The target is the SUKH-3 immunity protein.

Target sequence: MKFKTEVEELFKKSGWFEGRNVRDIFDKIPRFHEYPDFLKDFLYEYGDLNVETYKYDKNDITAYLDLTILSGKRYNLNEFLDSPRKDFGNNLYTFPLGYYHLDVSLLQCDKEGKVYMVGDFPTLVSDDFKTGIEKILMEDYSDTKEWHPDIKQWKKEEY

Starting binder sequence: SNLTFDEAKERFRELQVEYAEQKPKNRAQYRAGRLMKSVVDKGDFTLIKLEIALHAVLIARAAGPEDDPLLDEIADVLKAWLEELQ

Backbone model:
């Protein structure tokens, strides 16, 4: 998978290089084989990295997309993969990929490549996996939708 | 000088109401408002939830081009409250 130049530079800064492959780390994780192939391919190349995103210079705050939650053995897949995302209201099954520090959110993707960021409430960042990862790393949430459980709908954030 | 748990809770509720009257100018401000309102409405004043609210408030401060005294005061209350809880 090839990302935009700006996004690729963020991955390089965190330790990515052309031809990187960490398959051996991930294949040992119980139930990782149940992930869709495109997600496994992503994590084989880009996983096990703590990726610096946009910085908020005024307060010297640095955000990270932590793609080490599976490889670091800090997340147990057993109950997660067996349970649908009830917060989304649709019995959707998702696959955790990482942890986004600034939003205190679990980065998740479904089998079709839709990218979610889930903390206190779910957000849908993109219907396309590559685009979703790029938007998160570039802090671009202009098309992001938020789940509203009272009306059971995804609605665009309004500000 | 130091806020008790009940004093911090009441001040936070007052500040959340005042912040909710502001129209957010960017996503960080929008998210901070949503998280603070959720904490207040649910009454979920646990260490974890208050830490999440503080992070959102700090991001909203960092994302704004101008100082926001209300966000500054909210951050100070949350920091003091978290210290009381530890």

All structures and binding effects described here are computed predictions, not experimental measurements.

Trial 1. Ala56, in the binder's third helix, makes no steady contact with the target. Is Ala56Phe predicted to strengthen binding?

Result: Yes, by a large margin. The new ring rests against target Asp103 and Val104, while binder Arg31 gains salt bridges to target Glu146 and Glu157. Phenylalanine probably fills space that alanine is too small to reach. This variant becomes the working design.

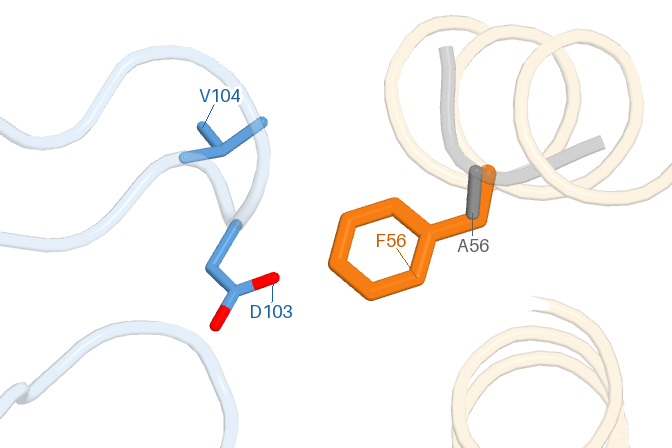
Ala56Phe is shown with the old side chain in gray, the new one in orange, and target Asp103 and Val104 in blue. Only one of the repeated predictions is pictured each time, with dashes for its possible hydrogen bonds; only those that persist from model to model count as bonds in the text.

Trial 2. Binder Arg31, in the second helix, forms salt bridges with target Asp103, Glu146 and Glu157, and Ile59, in the third, lies against target Tyr56, Ile61 and Leu102. Is the Arg31Met/Ile59Val variant predicted to bind worse than the working design?

Result: No, they are comparable. Valine keeps the same partners, while methionine gives up the salt bridges and only grazes target Glu157. Those bridges seem dispensable, although neither substitution is tested alone. The pair is not kept.

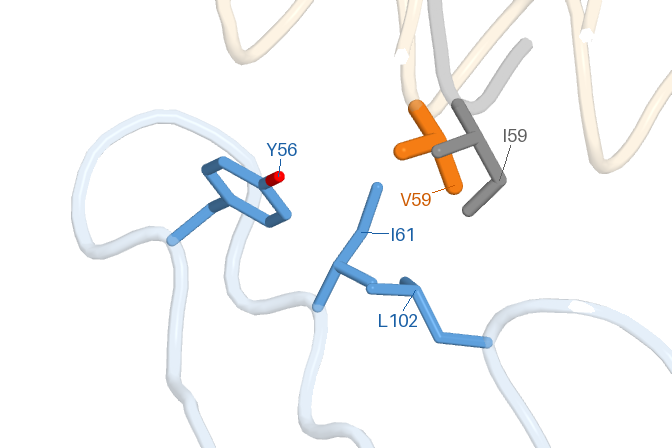
Ile59Val is shown with target Tyr56, Ile61 and Leu102.

Trial 3. Arg27, in the binder's second helix, pairs its charge with target Asp103 and Glu157 and lies along Tyr141 and Tyr159. Should I expect Arg27Ile to boost binding?

Result: No, expect a steep decline. Isoleucine still touches the tyrosines but cannot form salt bridges, and binder Arg31 also loses its links to target Glu146 and Glu157. This acidic patch appears to need more than hydrophobic contact, so Arg27 stays.

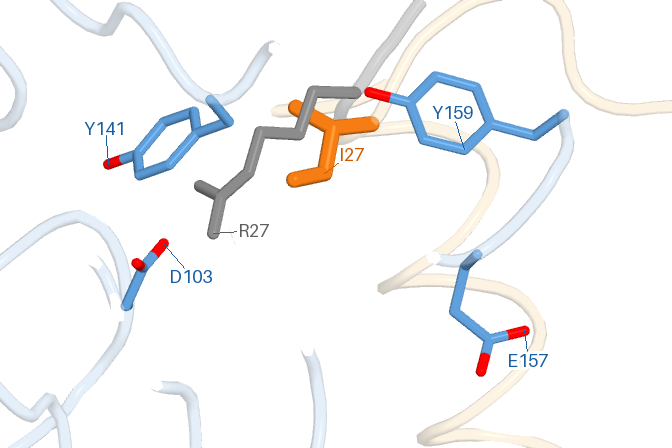
Arg27Ile is shown with target Asp103, Tyr141, Glu157 and Tyr159.

Trial 4. Asn26, in the loop before the binder's second helix, only brushes target Tyr159. Does Asn26Met strengthen predicted binding?

Result: No, predicted binding gets much weaker, and the binder can no longer be placed reliably on the target. The faint original contact does not explain this. One possibility is that a short polar side chain supports the start of the helix in a way methionine cannot. Asn26 is retained.

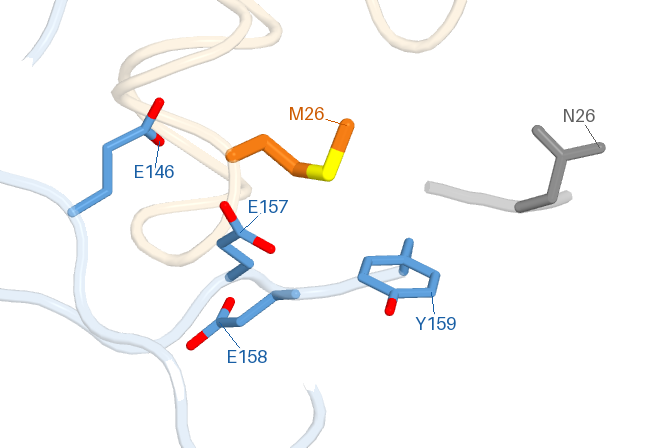
Asn26Met is laid onto the earlier design's pose, with target Glu146, Glu157, Glu158 and Tyr159.

Trial 5. Ala62, in the binder's third helix, sits against target Tyr56. Is the Ala62Asp variant expected to be a poorer binder than the working design?

Result: Yes, it is predicted to be worse. Aspartate touches target Lys58 and Asn59 as well as Tyr56, but binder Ile59 loses contact with target Ile61. Partly shielding a carboxylate from water beside an aromatic ring may cost more than the added contacts return. The substitution is dropped.

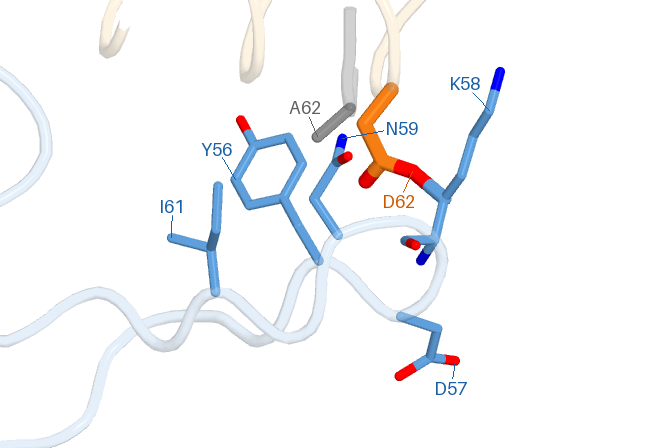
Ala62Asp is shown with target Tyr56, Asp57, Lys58, Asn59 and Ile61.

Trial 6. Arg34, in the binder's second helix, leans on target Phe121 and forms a salt bridge with Glu146. Should I expect a boost in binding from Arg34Phe?

Result: No, expect a decline. Phenylalanine preserves the contact with target Phe121 but loses the salt bridge, and binder Arg27 separates from target Glu157. The site likely favors a side chain that offers both a hydrocarbon stem and a positive tip. The working design is unchanged.

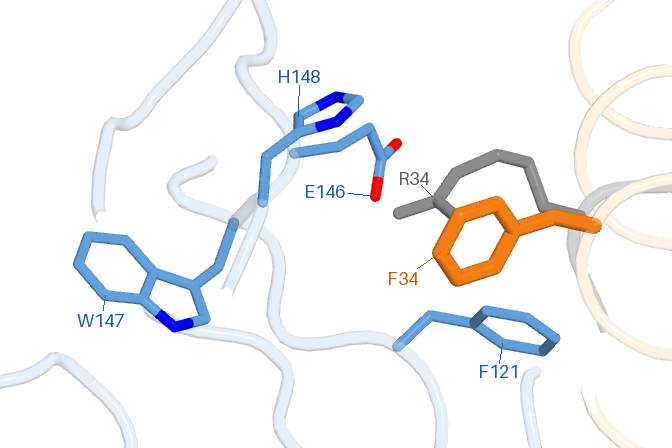
Arg34Phe is shown with target Phe121, Glu146, Trp147 and His148.

Trial 7. Binder Ala62 still presents its methyl group to target Tyr56. Does Ala62Tyr make the modelled binding stronger?

Result: No, predicted binding stays about the same. The tyrosine meets target Asn59 and Ile61 in place of Tyr56, while binder Arg61 and Asp67 lose their polar links to target Lys58. Gains and losses may cancel. Since a large neutral ring is tolerated, aspartate's difficulty here is more plausibly charge than size. Ala62 stays.

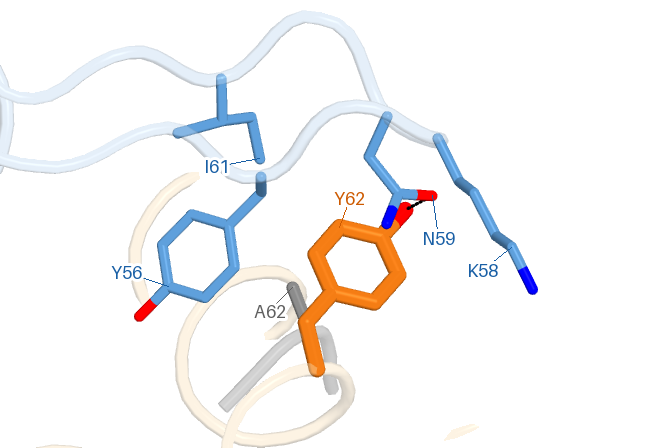
Ala62Tyr is shown with target Tyr56, Lys58, Asn59 and Ile61.

Trial 8. In the binder's third helix, Ile59 nestles among target Tyr56, Ile61 and Leu102, and Ala62 touches the same tyrosine. Is the Ile59Lys/Ala62Tyr variant computed to bind worse than the working design?

Result: Yes, the prediction is worse. Lysine keeps target Leu102 and forms salt bridges with Asp103 and Glu139, but leaves Tyr56 and Ile61. The new tyrosine touches target Tyr56, Asn59 and Ile61. Farther away, binder Arg27 loses its bridge to target Glu157, and binder Tyr30 its hydrogen bond to target Glu146. Because Ala62Tyr alone changes little, the likelier cause is the lysine, which brings charge to a hydrophobic patch. Neither substitution is kept.

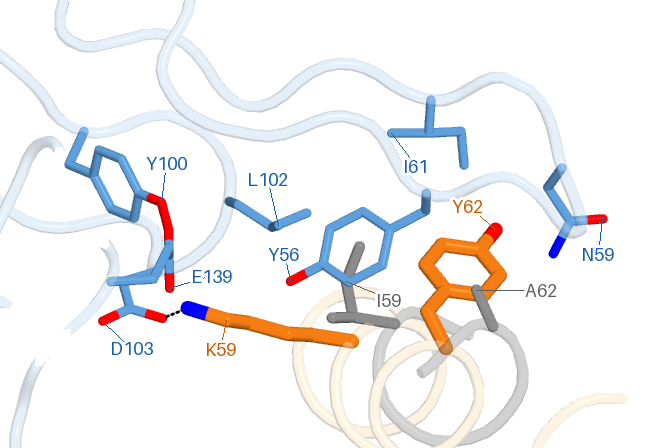
Ile59Lys/Ala62Tyr is shown with target Tyr56, Asn59, Ile61, Tyr100, Leu102, Asp103 and Glu139.

Trial 9. Binder Arg27 reaches past target Tyr141 and Tyr159 and forms salt bridges with Asp103 and Glu157. Should I expect Arg27Asp to improve binding?

Result: No, expect a large drop. No trustworthy bound arrangement emerges, so new contacts cannot be described. A short, negative side chain would presumably forfeit arginine's reach and repel the nearby target acids. The working design keeps Arg27.

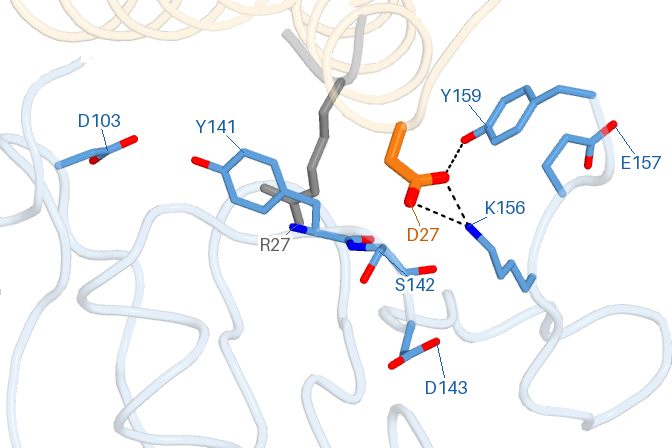
Arg27Asp is shown with target residues including Asp103, Tyr141, Asp143, Glu157 and Tyr159.

Trial 10. Binder Arg34 contacts target Phe121 and Glu146, while Arg61, in the binder's third helix, makes a backbone hydrogen bond with target Lys58. Is Arg34Lys/Arg61Gln predicted to strengthen binding?

Result: Yes, it strengthens predicted binding. Lysine preserves both the packing against target Phe121 and the salt bridge to Glu146. Glutamine hydrogen-bonds to target Asn59, against which binder Leu58 now settles. Removing a positive charge near target Lys58 may help, but the credit cannot be assigned to either substitution alone. Both enter the working design.

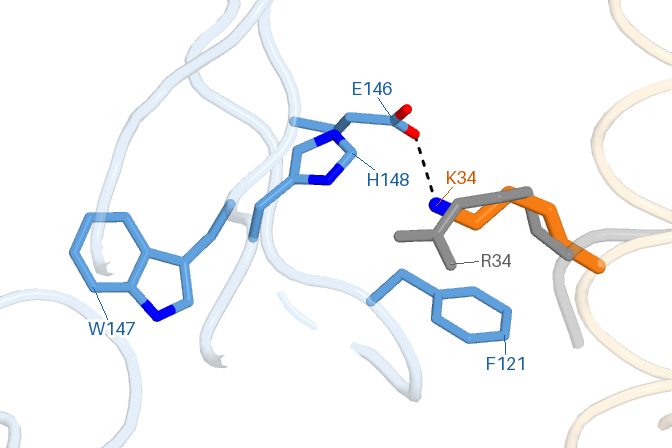
Arg34Lys is shown with target Phe121, Glu146, Trp147 and His148.

Trial 11. Leu35, in the binder's second helix, presses against target Asp120 and Phe121. Is the Leu35His variant predicted to be worse at binding than the working design?

Result: No, it is predicted to be better. Histidine touches only target Phe121. Binder Arg31 gains a hydrogen bond to that residue's backbone, although binder Arg27 loses its bridge to target Asp103. A polar ring may suit this spot, between an aromatic residue and an acid, better than leucine does. His35 is carried forward.

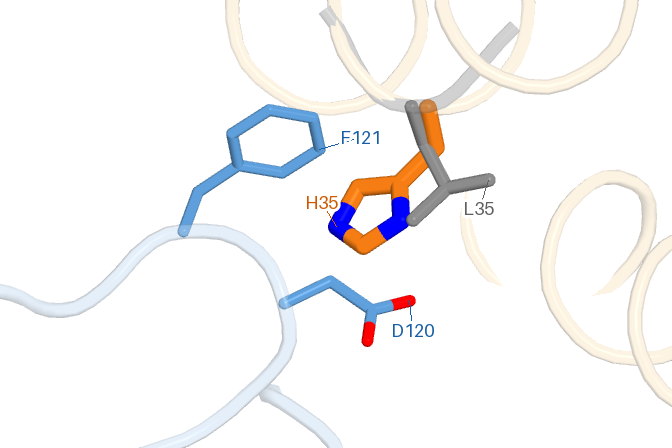
Leu35His is shown with target Asp120 and Phe121.

Trial 12. Asp67, in the loop after the binder's third helix, forms a salt bridge with target Lys58. Should I expect Asp67Pro to boost binding?

Result: No, expect essentially no change. Proline makes no lasting contact with the target, which suggests that the lost bridge contributes little, as is common for charge pairs exposed to water. The working design retains Asp67.

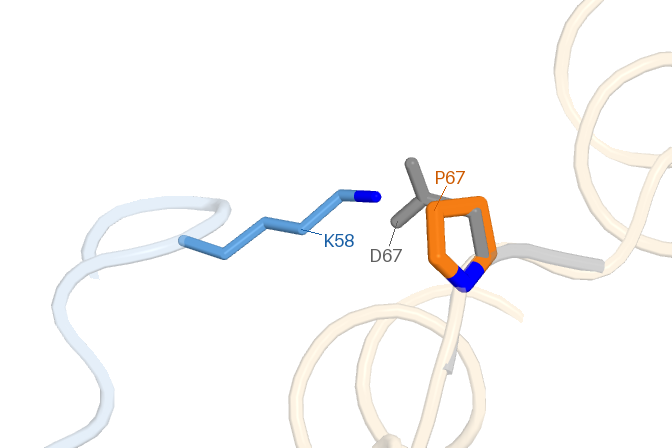
Asp67Pro is shown with target Lys58.

Trial 13. The binder's loop residue Asn26 has only a glancing contact with target Tyr159. Does Asn26Asp strengthen the computed binding?

Result: No, predicted binding is about the same, and aspartate touches that tyrosine just as lightly. Unlike methionine, it resembles asparagine in size and in its ability to cap a helix, which fits a structural role for this position. The substitution is not adopted.

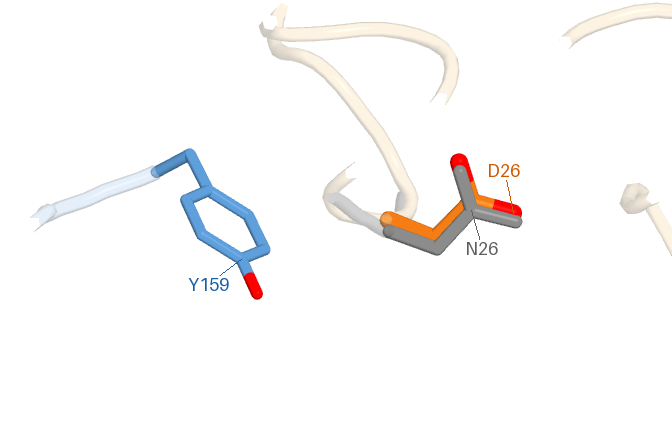
Asn26Asp is shown with target Tyr159.

Trial 14. His55, in the binder's third helix, hydrogen-bonds to the backbone of target His101 and Leu102 and rests against those residues and Val104. Is the His55Gln variant expected to bind less well than the working design?

Result: No, the predictions are comparable. Glutamine keeps the hydrogen bonds but packs against target Leu102 alone, and binder Ile59 regains contact with target Ile61. The hydrogen bonding may matter more here than the ring. His55 remains in place.

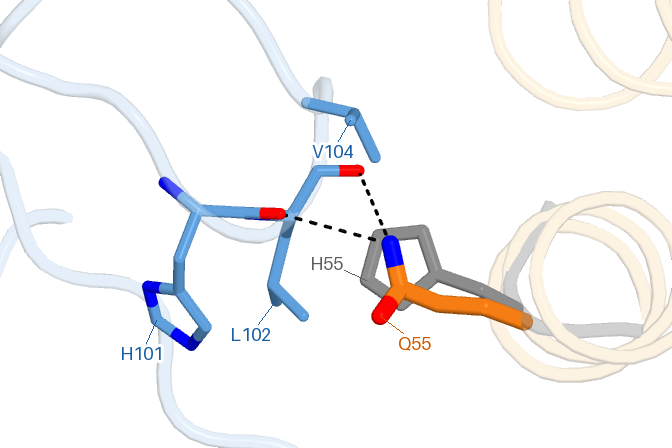
His55Gln is shown with target His101, Leu102 and Val104.

Trial 15. Binder Arg27 now bridges to target Glu157 and lies along Tyr141 and Tyr159, while binder Phe56 covers target Asp103 and Val104. Should I expect Arg27Asn/Phe56Val to give binding a boost?

Result: No, expect a sharp decline. Asparagine keeps the tyrosine contacts but loses target Glu157, and valine has no consistent partner. Binder Arg31 and His55 also lose hydrogen bonds to the backbone of target Phe121 and His101, respectively. Earlier trials suggest that shortening either side chain could hurt, but their shares cannot be separated. Both substitutions are discarded.

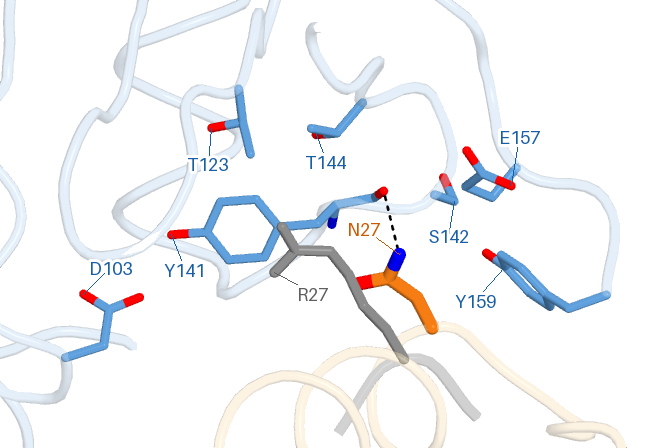
Arg27Asn is shown with target residues including Asp103, Tyr141, Glu157 and Tyr159.

Trial 16. Leu58, in the binder's third helix, lies against target Asn59 and makes a backbone hydrogen bond to it. Is Leu58Gln predicted to tighten binding?

Result: No, predicted binding stays about level. Glutamine reproduces both interactions, probably because neither requires a hydrophobic side chain. Leu58 is kept.

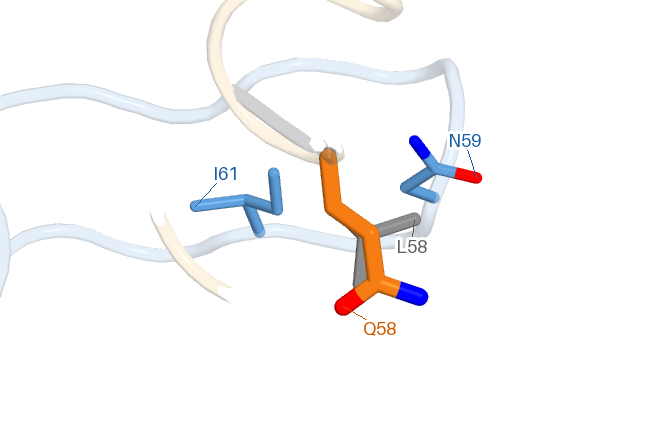
Leu58Gln is shown with target Asn59 and Ile61.

The best design overall carries Arg34Lys/Leu35His/Ala56Phe/Arg61Gln. It is predicted to bind far better than the starting binder, and its interface is modelled with confidence.

Final binder sequence: SNLTFDEAKERFRELQVEYAEQKPKNRAQYRAGKHMKSVVDKGDFTLIKLEIALHFVLIAQAAGPEDDPLLDEIADVLKAWLEELQ

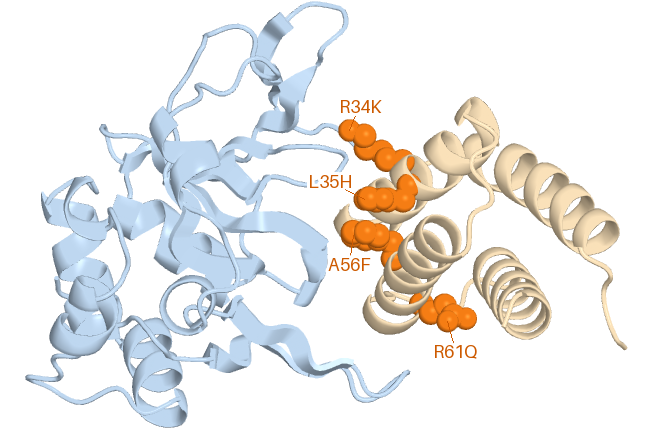
The final complex is shown with the target in pale blue, the binder in pale orange, and the side chains that differ from the start as orange spheres.

What does this target want from a binder?

Along the binder's second helix, the predictions favor long, positive side chains that can lie against aromatic rings and reach acids. Arg27 does this at target Tyr141, Tyr159 and Glu157, and a lysine or arginine at binder position 34 does it at target Phe121 and Glu146. Histidine is preferred to leucine at position 35. Binder Tyr30 also hydrogen-bonds to target Glu146, though its importance is untested.

Along the third helix, they favor a large aromatic residue at position 56, against target Asp103 and Val104, and a hydrophobic one at position 59, beside target Leu102. Histidine or glutamine at position 55 can hydrogen-bond to the target backbone, and Gln61 is favored in combination with Lys34. Binder positions 31, 58 and 67 appear more forgiving.

The predictions argue against replacing binder Arg27, shrinking Phe56, or placing methionine at position 26, phenylalanine at 34, aspartate at 62 or, probably, lysine at 59.